Q: What is the starting design, and how does it sit on its target?

A: It is a 94-residue minibinder against a helix-turn-helix domain-containing protein from Lactobacillaceae. Every structure and outcome here is a computed prediction, unverified by experiment.

Q: These are the sequences.

Target: MSKLLELKIRNYEKIIHDHNRANKHFYDELLALVRQCEGRYKSVDKAPDDSPEWQAIVLKRTEQPVLSFRSRKMGDMSAHEAAEIRHEVVELYNRGYPTATIAHILGIIVSTASSTIANYRHQISSQNTVQSHERTRQLGANK

Starting binder: MEFFEYIFERFRYQSGSRRYVFKLFRKALEDGDFEPFFDYLRDMGGKSAIVAIFFILSFLQEESSSSPGGSDPKQSRLSRFKKQLAEKLRDLEQ

Backbone model:
């Protein structure tokens, strides 16, 4: 695995780690607001729509962290860049990464990662078919 | 699933109906079938359902990115579930 691909993986992991930390903080704040509402009204269902406690919960939802990833189309890349990306897709696929994760690590559209994997799997399937035909021919020659 | 386990550690301190909804959600994730969860959610209403959905959506903004071996069929079902849940939330807020 290239040093550049390792950097891409580490950057992806940092983005996920930072998001998870922000989301834990958001969850704790939301839970605290819910408990304040329950402390006053015994149930959020009993809180008036215009109560400060309910309105704080509604407003807190707008502060929910959002995870997003930038992506590029392969058509916006040089032939060298595109070939390198296809190699990296296959490398990550063989390591067991899900298709969406591969796309996020590499900064490409999910459908591009999916089609690259499909082409790779077809190539492997064709190689296995050739090996099967080779074995069959050998067995037939002994008859 | 680190964030998922973090959220579920908090479930046991929520009210009974919200705790039960999270139990159904956890089972739906394990089974890969969310219909029993949505069946129960239809009988919930009001602010309790909205709050439960807020906590679940907070979790569902997470990708399964920390697990290289994630299931593609499971991810497709989860994406569909996120969409359905967001639609239910909009309906409840009217």

Which parts meet?

A: The binder's helix 4 lies along the target, with I50, V51, F54 and F55 against a largely hydrophobic surface that includes target L30, V34, W54 and I57. Binder K47 and S48 meet target D45 at one end of that helix, and binder Q61 meets target Q64 at the other. Helix 1 runs past target K24, Y27 and D28. Each round tests substitutions in the binder against the baseline, the best design so far.

Q: After K47D, does binding go down?

A: Yes, it is predicted to fall sharply. Binder K47 rests against target V44 and W54 and forms a salt bridge with D49. Aspartate would put a negative charge beside the target's acidic D45 and D49, a plausible cause, though the variant cannot be placed reliably.

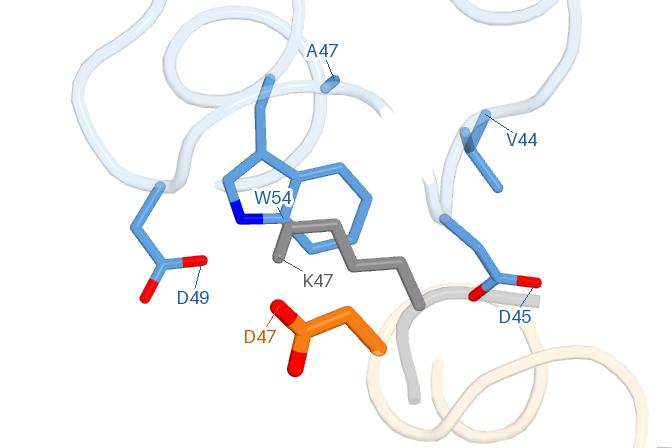
K47D overlaid on the baseline's pose near target V44, D45, D49 and W54, with the old side chain gray, the new one orange and target residues blue. The close-ups each come from a single predicted structure, whose polar contacts are dashed; the discussion ignores those that don't recur across predictions.

Q: Does F54V show enhanced affinity over the baseline?

A: No, predicted affinity is comparable, so F54 stays. In helix 4, its ring contacts target L30, I57 and R61. Valine loses I57 but adds F26 and a backbone hydrogen bond to Q64, which may compensate.

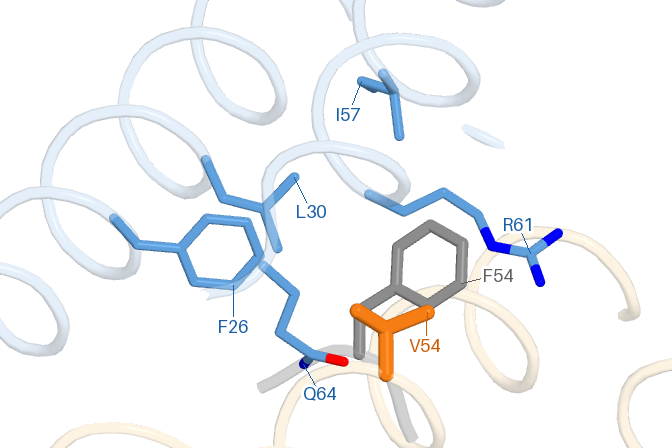
F54V with target F26, L30, I57, R61 and Q64.

Q: Should I worry about K47R?

A: Yes, binding is predicted to worsen. Arginine keeps the positive charge, yet no dependable bound structure emerges. Charge alone seems insufficient: lysine's slim chain may fit between target V44, D49 and W54 better than a broad guanidinium group.

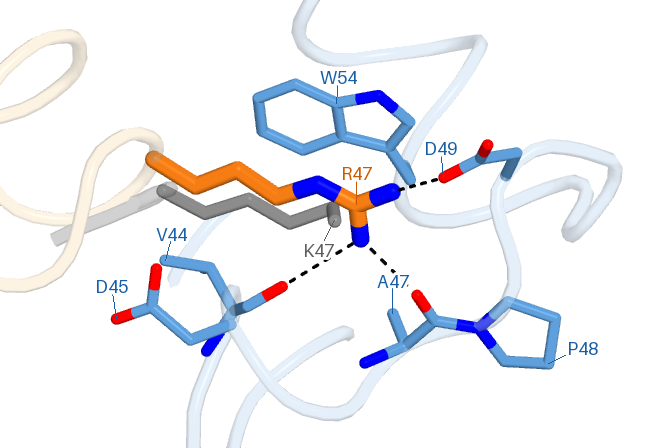
K47R with target V44, D45, D49 and W54.

Q: Would L57I make the binder better?

A: Probably not; it looks unchanged, and L57 is retained. Both side chains only graze target Q64 from helix 4, so rearranging their branches presumably matters little.

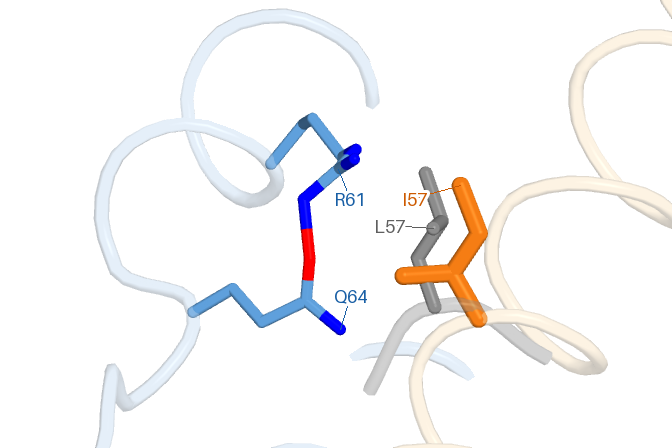
L57I with target R61 and Q64.

Q: Does V51F improve, impair or maintain binding?

A: It likely impairs it severely. Binder V51, in helix 4, nestles among target V34, V44 and W54. The variant's placement is uncertain, but a phenyl ring is probably too large for that space.

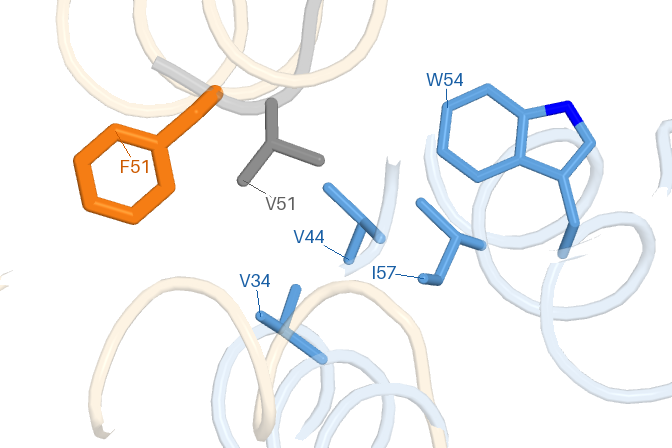
V51F overlaid on the baseline's pose near target V34, V44, W54 and I57.

Q: Does binding drop with K47M?

A: Yes, steeply, in the prediction, and no clear binding mode remains. Methionine resembles lysine's greasy stem but cannot form the salt bridge to target D49. Together with the aspartate and arginine results, this suggests that the site needs both lysine's charge and its shape.

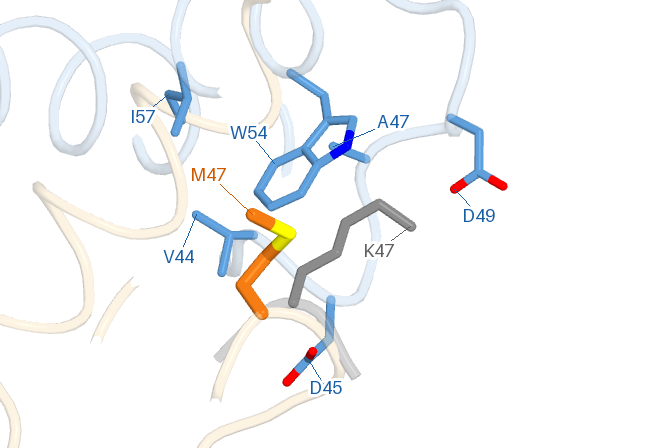
K47M overlaid on the baseline's pose near target V44, D45, D49 and W54.

Q: Is affinity enhanced by Q61E?

A: Yes, predicted affinity rises, and this becomes the baseline. Binder Q61, at the end of helix 4, hydrogen-bonds to target Q64, whereas glutamate only brushes H19, N23 and the stretch from Q64 to L67. Binder S65 gains a hydrogen bond to target N20, while binder P68 leaves target Y97. These shifts do not clearly explain the gain.

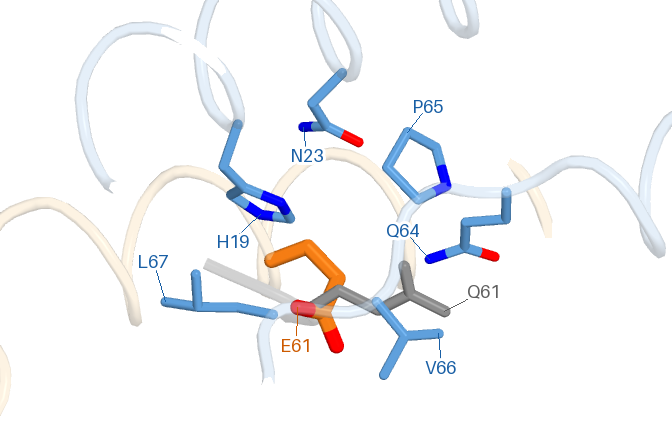
Q61E with target H19, N23 and Q64 to L67.

Q: Is combining S48Y, F55H and L57Y a cause for concern?

A: Yes, predicted binding is far weaker. All lie in helix 4, where S48 hydrogen-bonds to target D45, F55 contacts target Y27, L30, L31 and V34, and L57's backbone now bonds to target Q64. Crowding at 48 or a polar ring at 55 could hurt, but the variant has no trustworthy structure and the effects cannot be separated.

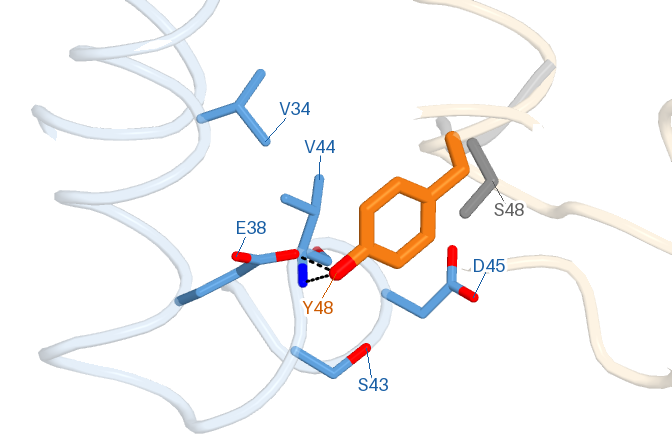
S48Y with target V34, E38, S43, V44 and D45.

Q: Would Q14R, R18Q and S48N together improve the binder?

A: Probably not; it looks much worse, with no settled placement. Each alters a polar link: the binder's loop residue Q14 to target Y27, R18 in helix 2 to target E38, and S48 to target D45. Glutamine cannot keep R18's salt bridge, but any of these substitutions could be responsible.

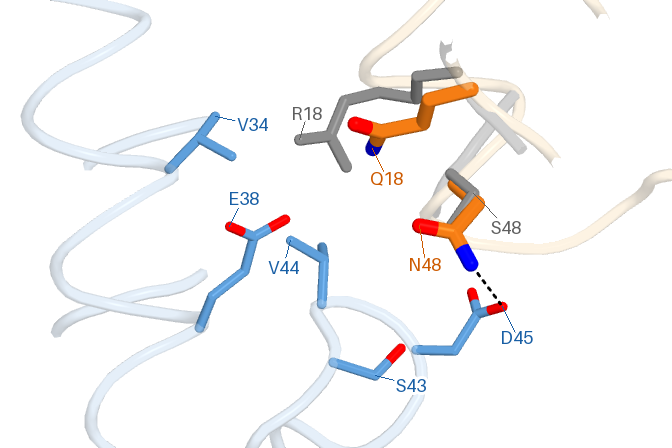
S48N and R18Q with target V34, E38, S43, V44 and D45.

Q: What is the estimate for E61H?

A: It likely impairs binding. Histidine trades glutamate's light touches for hydrogen bonds to target H19 and Q64, and binder E63 gains contacts too. However, binder S58 and S65 lose hydrogen bonds to target N23 and N20, and binder L89 leaves target R61. The ring may improve its own contacts at its neighbours' expense.

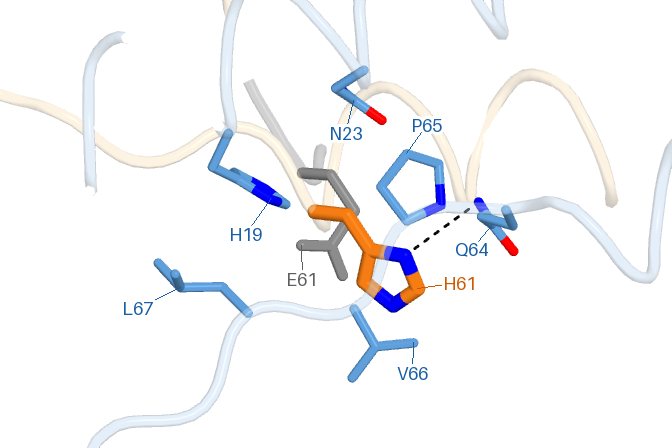
E61H with target H19, N23 and Q64 to L67.

Q: With K47L, S48H and E61W, does binding go down?

A: Yes, a large drop is predicted, and the bound arrangement is unresolved. Leucine removes the charge facing target D49, histidine adds bulk by target D45, and tryptophan adds more near target H19. Losing lysine could suffice, given the earlier rounds, but it is not isolated here.

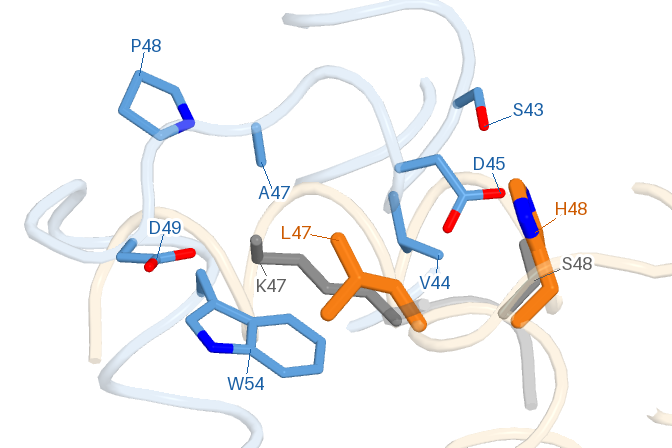
K47L and S48H overlaid on the baseline's pose near target V44, D45, D49 and W54.

Q: Does the variant with Y13F, I50F and F54K show enhanced affinity?

A: No, predicted affinity is diminished. In helix 1, position 13 loses its backbone hydrogen bond to target R35. Binder F50 keeps target W54 and adds V58. Binder K54 keeps target L30 but swaps its packing against I57 and R61 for bonds to the target's backbone. Binder L57, S65 and L89 also lose contacts. A charge in this hydrophobic patch may be costly, though the blame could be shared.

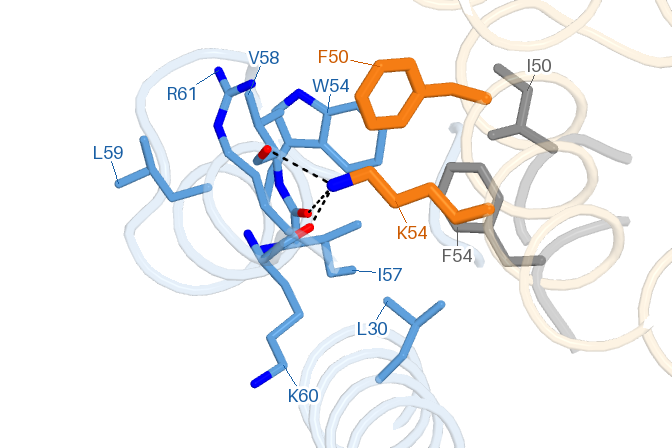
F54K and I50F with target L30, W54, I57, V58, K60 and R61.

Q: Should I be wary of Y13K, K47F and S66E together?

A: Yes, binding is expected to suffer badly. Binder Y13 adjoins target R35, where lysine might be repelled, while S66, in a loop, only skims target N20. Phenylalanine at 47 forfeits the salt bridge to target D49. That is a plausible culprit, but with no reliable structure the individual effects are unknown.

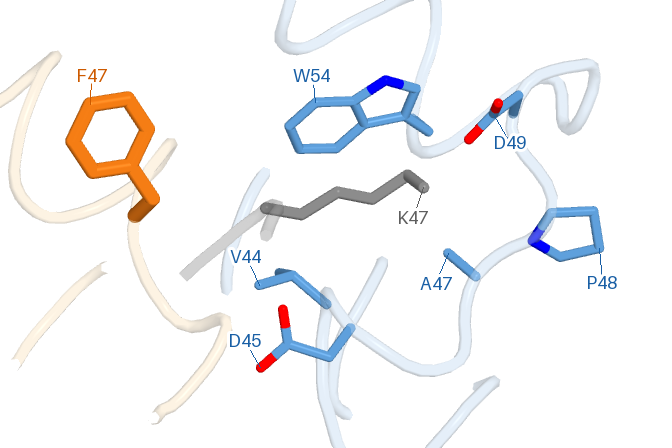
K47F overlaid on the baseline's pose near target V44, D45, D49 and W54.

Q: Would F54W make a better binder?

A: Probably not; it looks worse. Tryptophan keeps target I57 and R61 but loses L30. Binder S58 gains contact with target Y27, yet binder F55 leaves target V34, and the backbones of binder L57 and S58 lose hydrogen bonds. Since valine is tolerated here, the larger ring may be nudging helix 4 out of place.

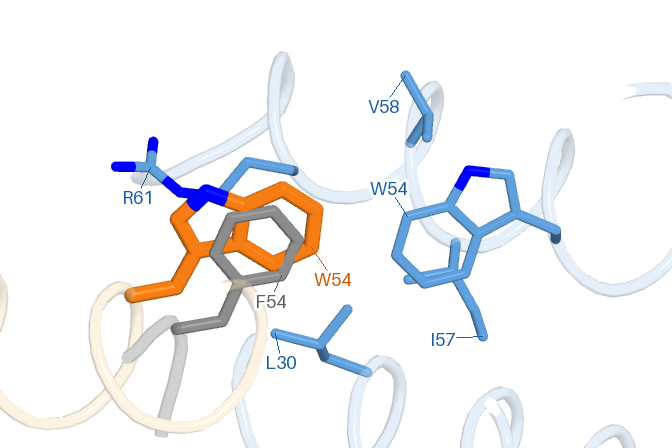
F54W with target L30, W54, I57, V58 and R61.

Q: Do F11L, S58I and P68V together improve, impair or maintain binding?

A: They likely improve it, and all enter the baseline. In helix 4, isoleucine gives up serine's hydrogen bonding to target N23 but lies against both F26 and Y27, aromatic partners that suit a hydrophobic side chain. Position 11 in helix 1 loses target Y27, and position 68 in helix 5 stays marginal. Binder Y13 and E62 gain contacts with target R35 and N23, respectively, while binder L89 leaves target R61. No single substitution can be credited.

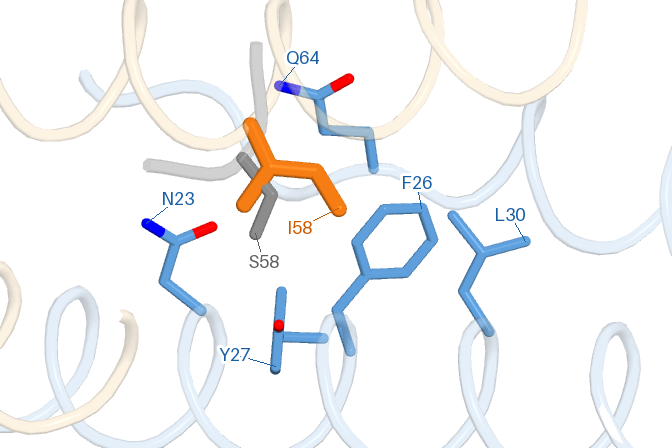
S58I with target N23, F26, Y27, L30 and Q64.

Q: Does binding go down after S48G?

A: Yes, it is predicted to weaken. Glycine keeps the backbone hydrogen bond to target D45 but lacks the hydroxyl for the side-chain bond, and binder E62 loses its link to target N23. Serine's hydroxyl probably matters, and glycine may also loosen the helix.

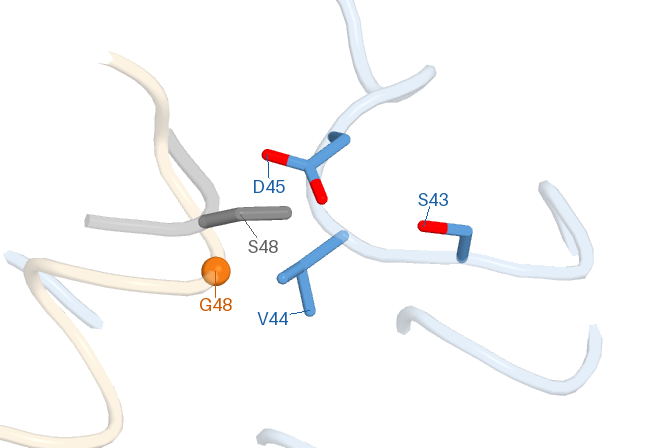
S48G with target S43, V44 and D45.

Q: Does E61N enhance affinity over the baseline?

A: Yes, predicted affinity is enhanced, making this the new baseline. Binder E61 by now contacts target H19 and V66 and bonds to L67's backbone. Asparagine instead hydrogen-bonds to target H19 through its own backbone, to N23, and to P65's backbone. Binder I58 also reaches target L30, and binder G46 and K47 gain contacts with target D45, although binder L57 and E62 lose hydrogen bonds. A short amide that both donates and accepts may fit this polar site best.

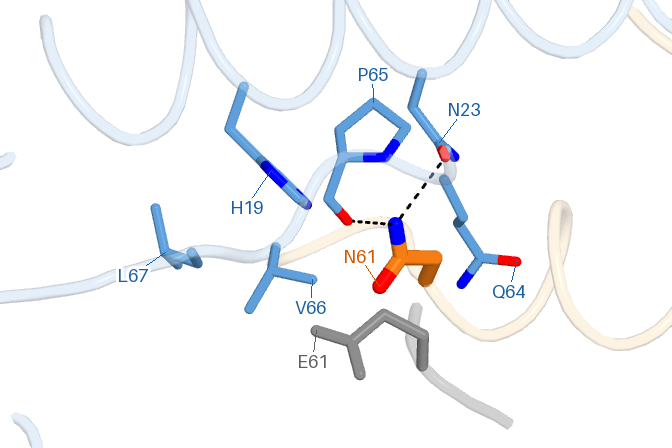
E61N with target H19, N23 and Q64 to L67.

Q: Is R18V something to worry about?

A: Yes, predicted binding deteriorates greatly, leaving no convincing complex. Binder R18 forms a salt bridge from helix 2 to target E38. Valine has neither the reach nor the charge, which suggests that this pairing is an important anchor.

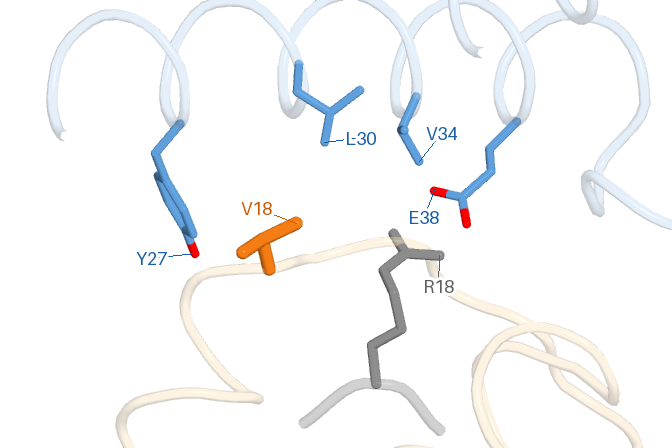
R18V overlaid on the baseline's pose near target Y27, L30, V34 and E38.

Q: Would E2L make the binder better?

A: Probably not; it looks unchanged, so E2 remains. Leucine drops the salt bridge to target K24 and finds no lasting partner. At the tip of helix 1, that bridge may be too exposed to contribute much.

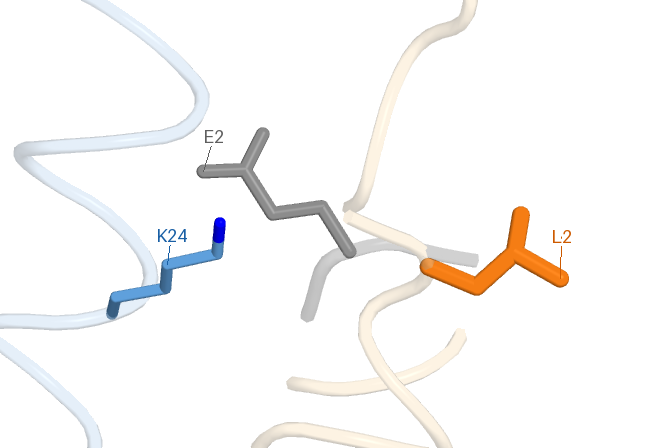
E2L with target K24.

Q: Which design comes out best overall?

A: The one carrying F11L, S58I, Q61N and P68V. It is predicted to bind far better than the start, with a confidently modelled interface.

Final binder: MEFFEYIFERLRYQSGSRRYVFKLFRKALEDGDFEPFFDYLRDMGGKSAIVAIFFILIFLNEESSSSVGGSDPKQSRLSRFKKQLAEKLRDLEQ

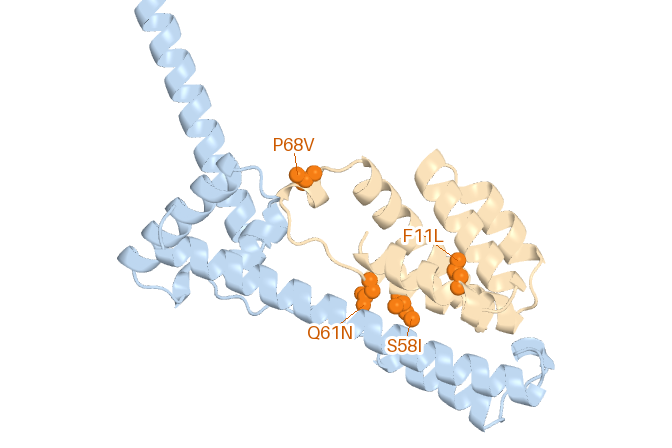
The whole final complex, with the target pale blue, the binder pale orange and side chains that differ from the start as orange spheres.

Q: What does this target want from a binder?

A: The predictions favor a hydrophobic face on helix 4 held by precise polar anchors. Those anchors are binder K47 against target D49, S48 against target D45, and R18 against target E38. Between them and the far end of the helix, they favor a small hydrophobic residue at binder position 51 and phenylalanine or valine at 54. Binder F55 and I58 cover the patch around target Y27 and L30, though neither is tested alone. At binder position 61, asparagine does best, meeting target H19, N23 and P65. Helix 1 adds contacts along target K24, Y27 and D28, while positions 2 and 57 tolerate the substitutions tried.

The predictions argue against replacing binder K47, even with arginine, removing R18's charge or S48's hydroxyl, and adding bulk with phenylalanine at 51, tryptophan at 54 or histidine at 61.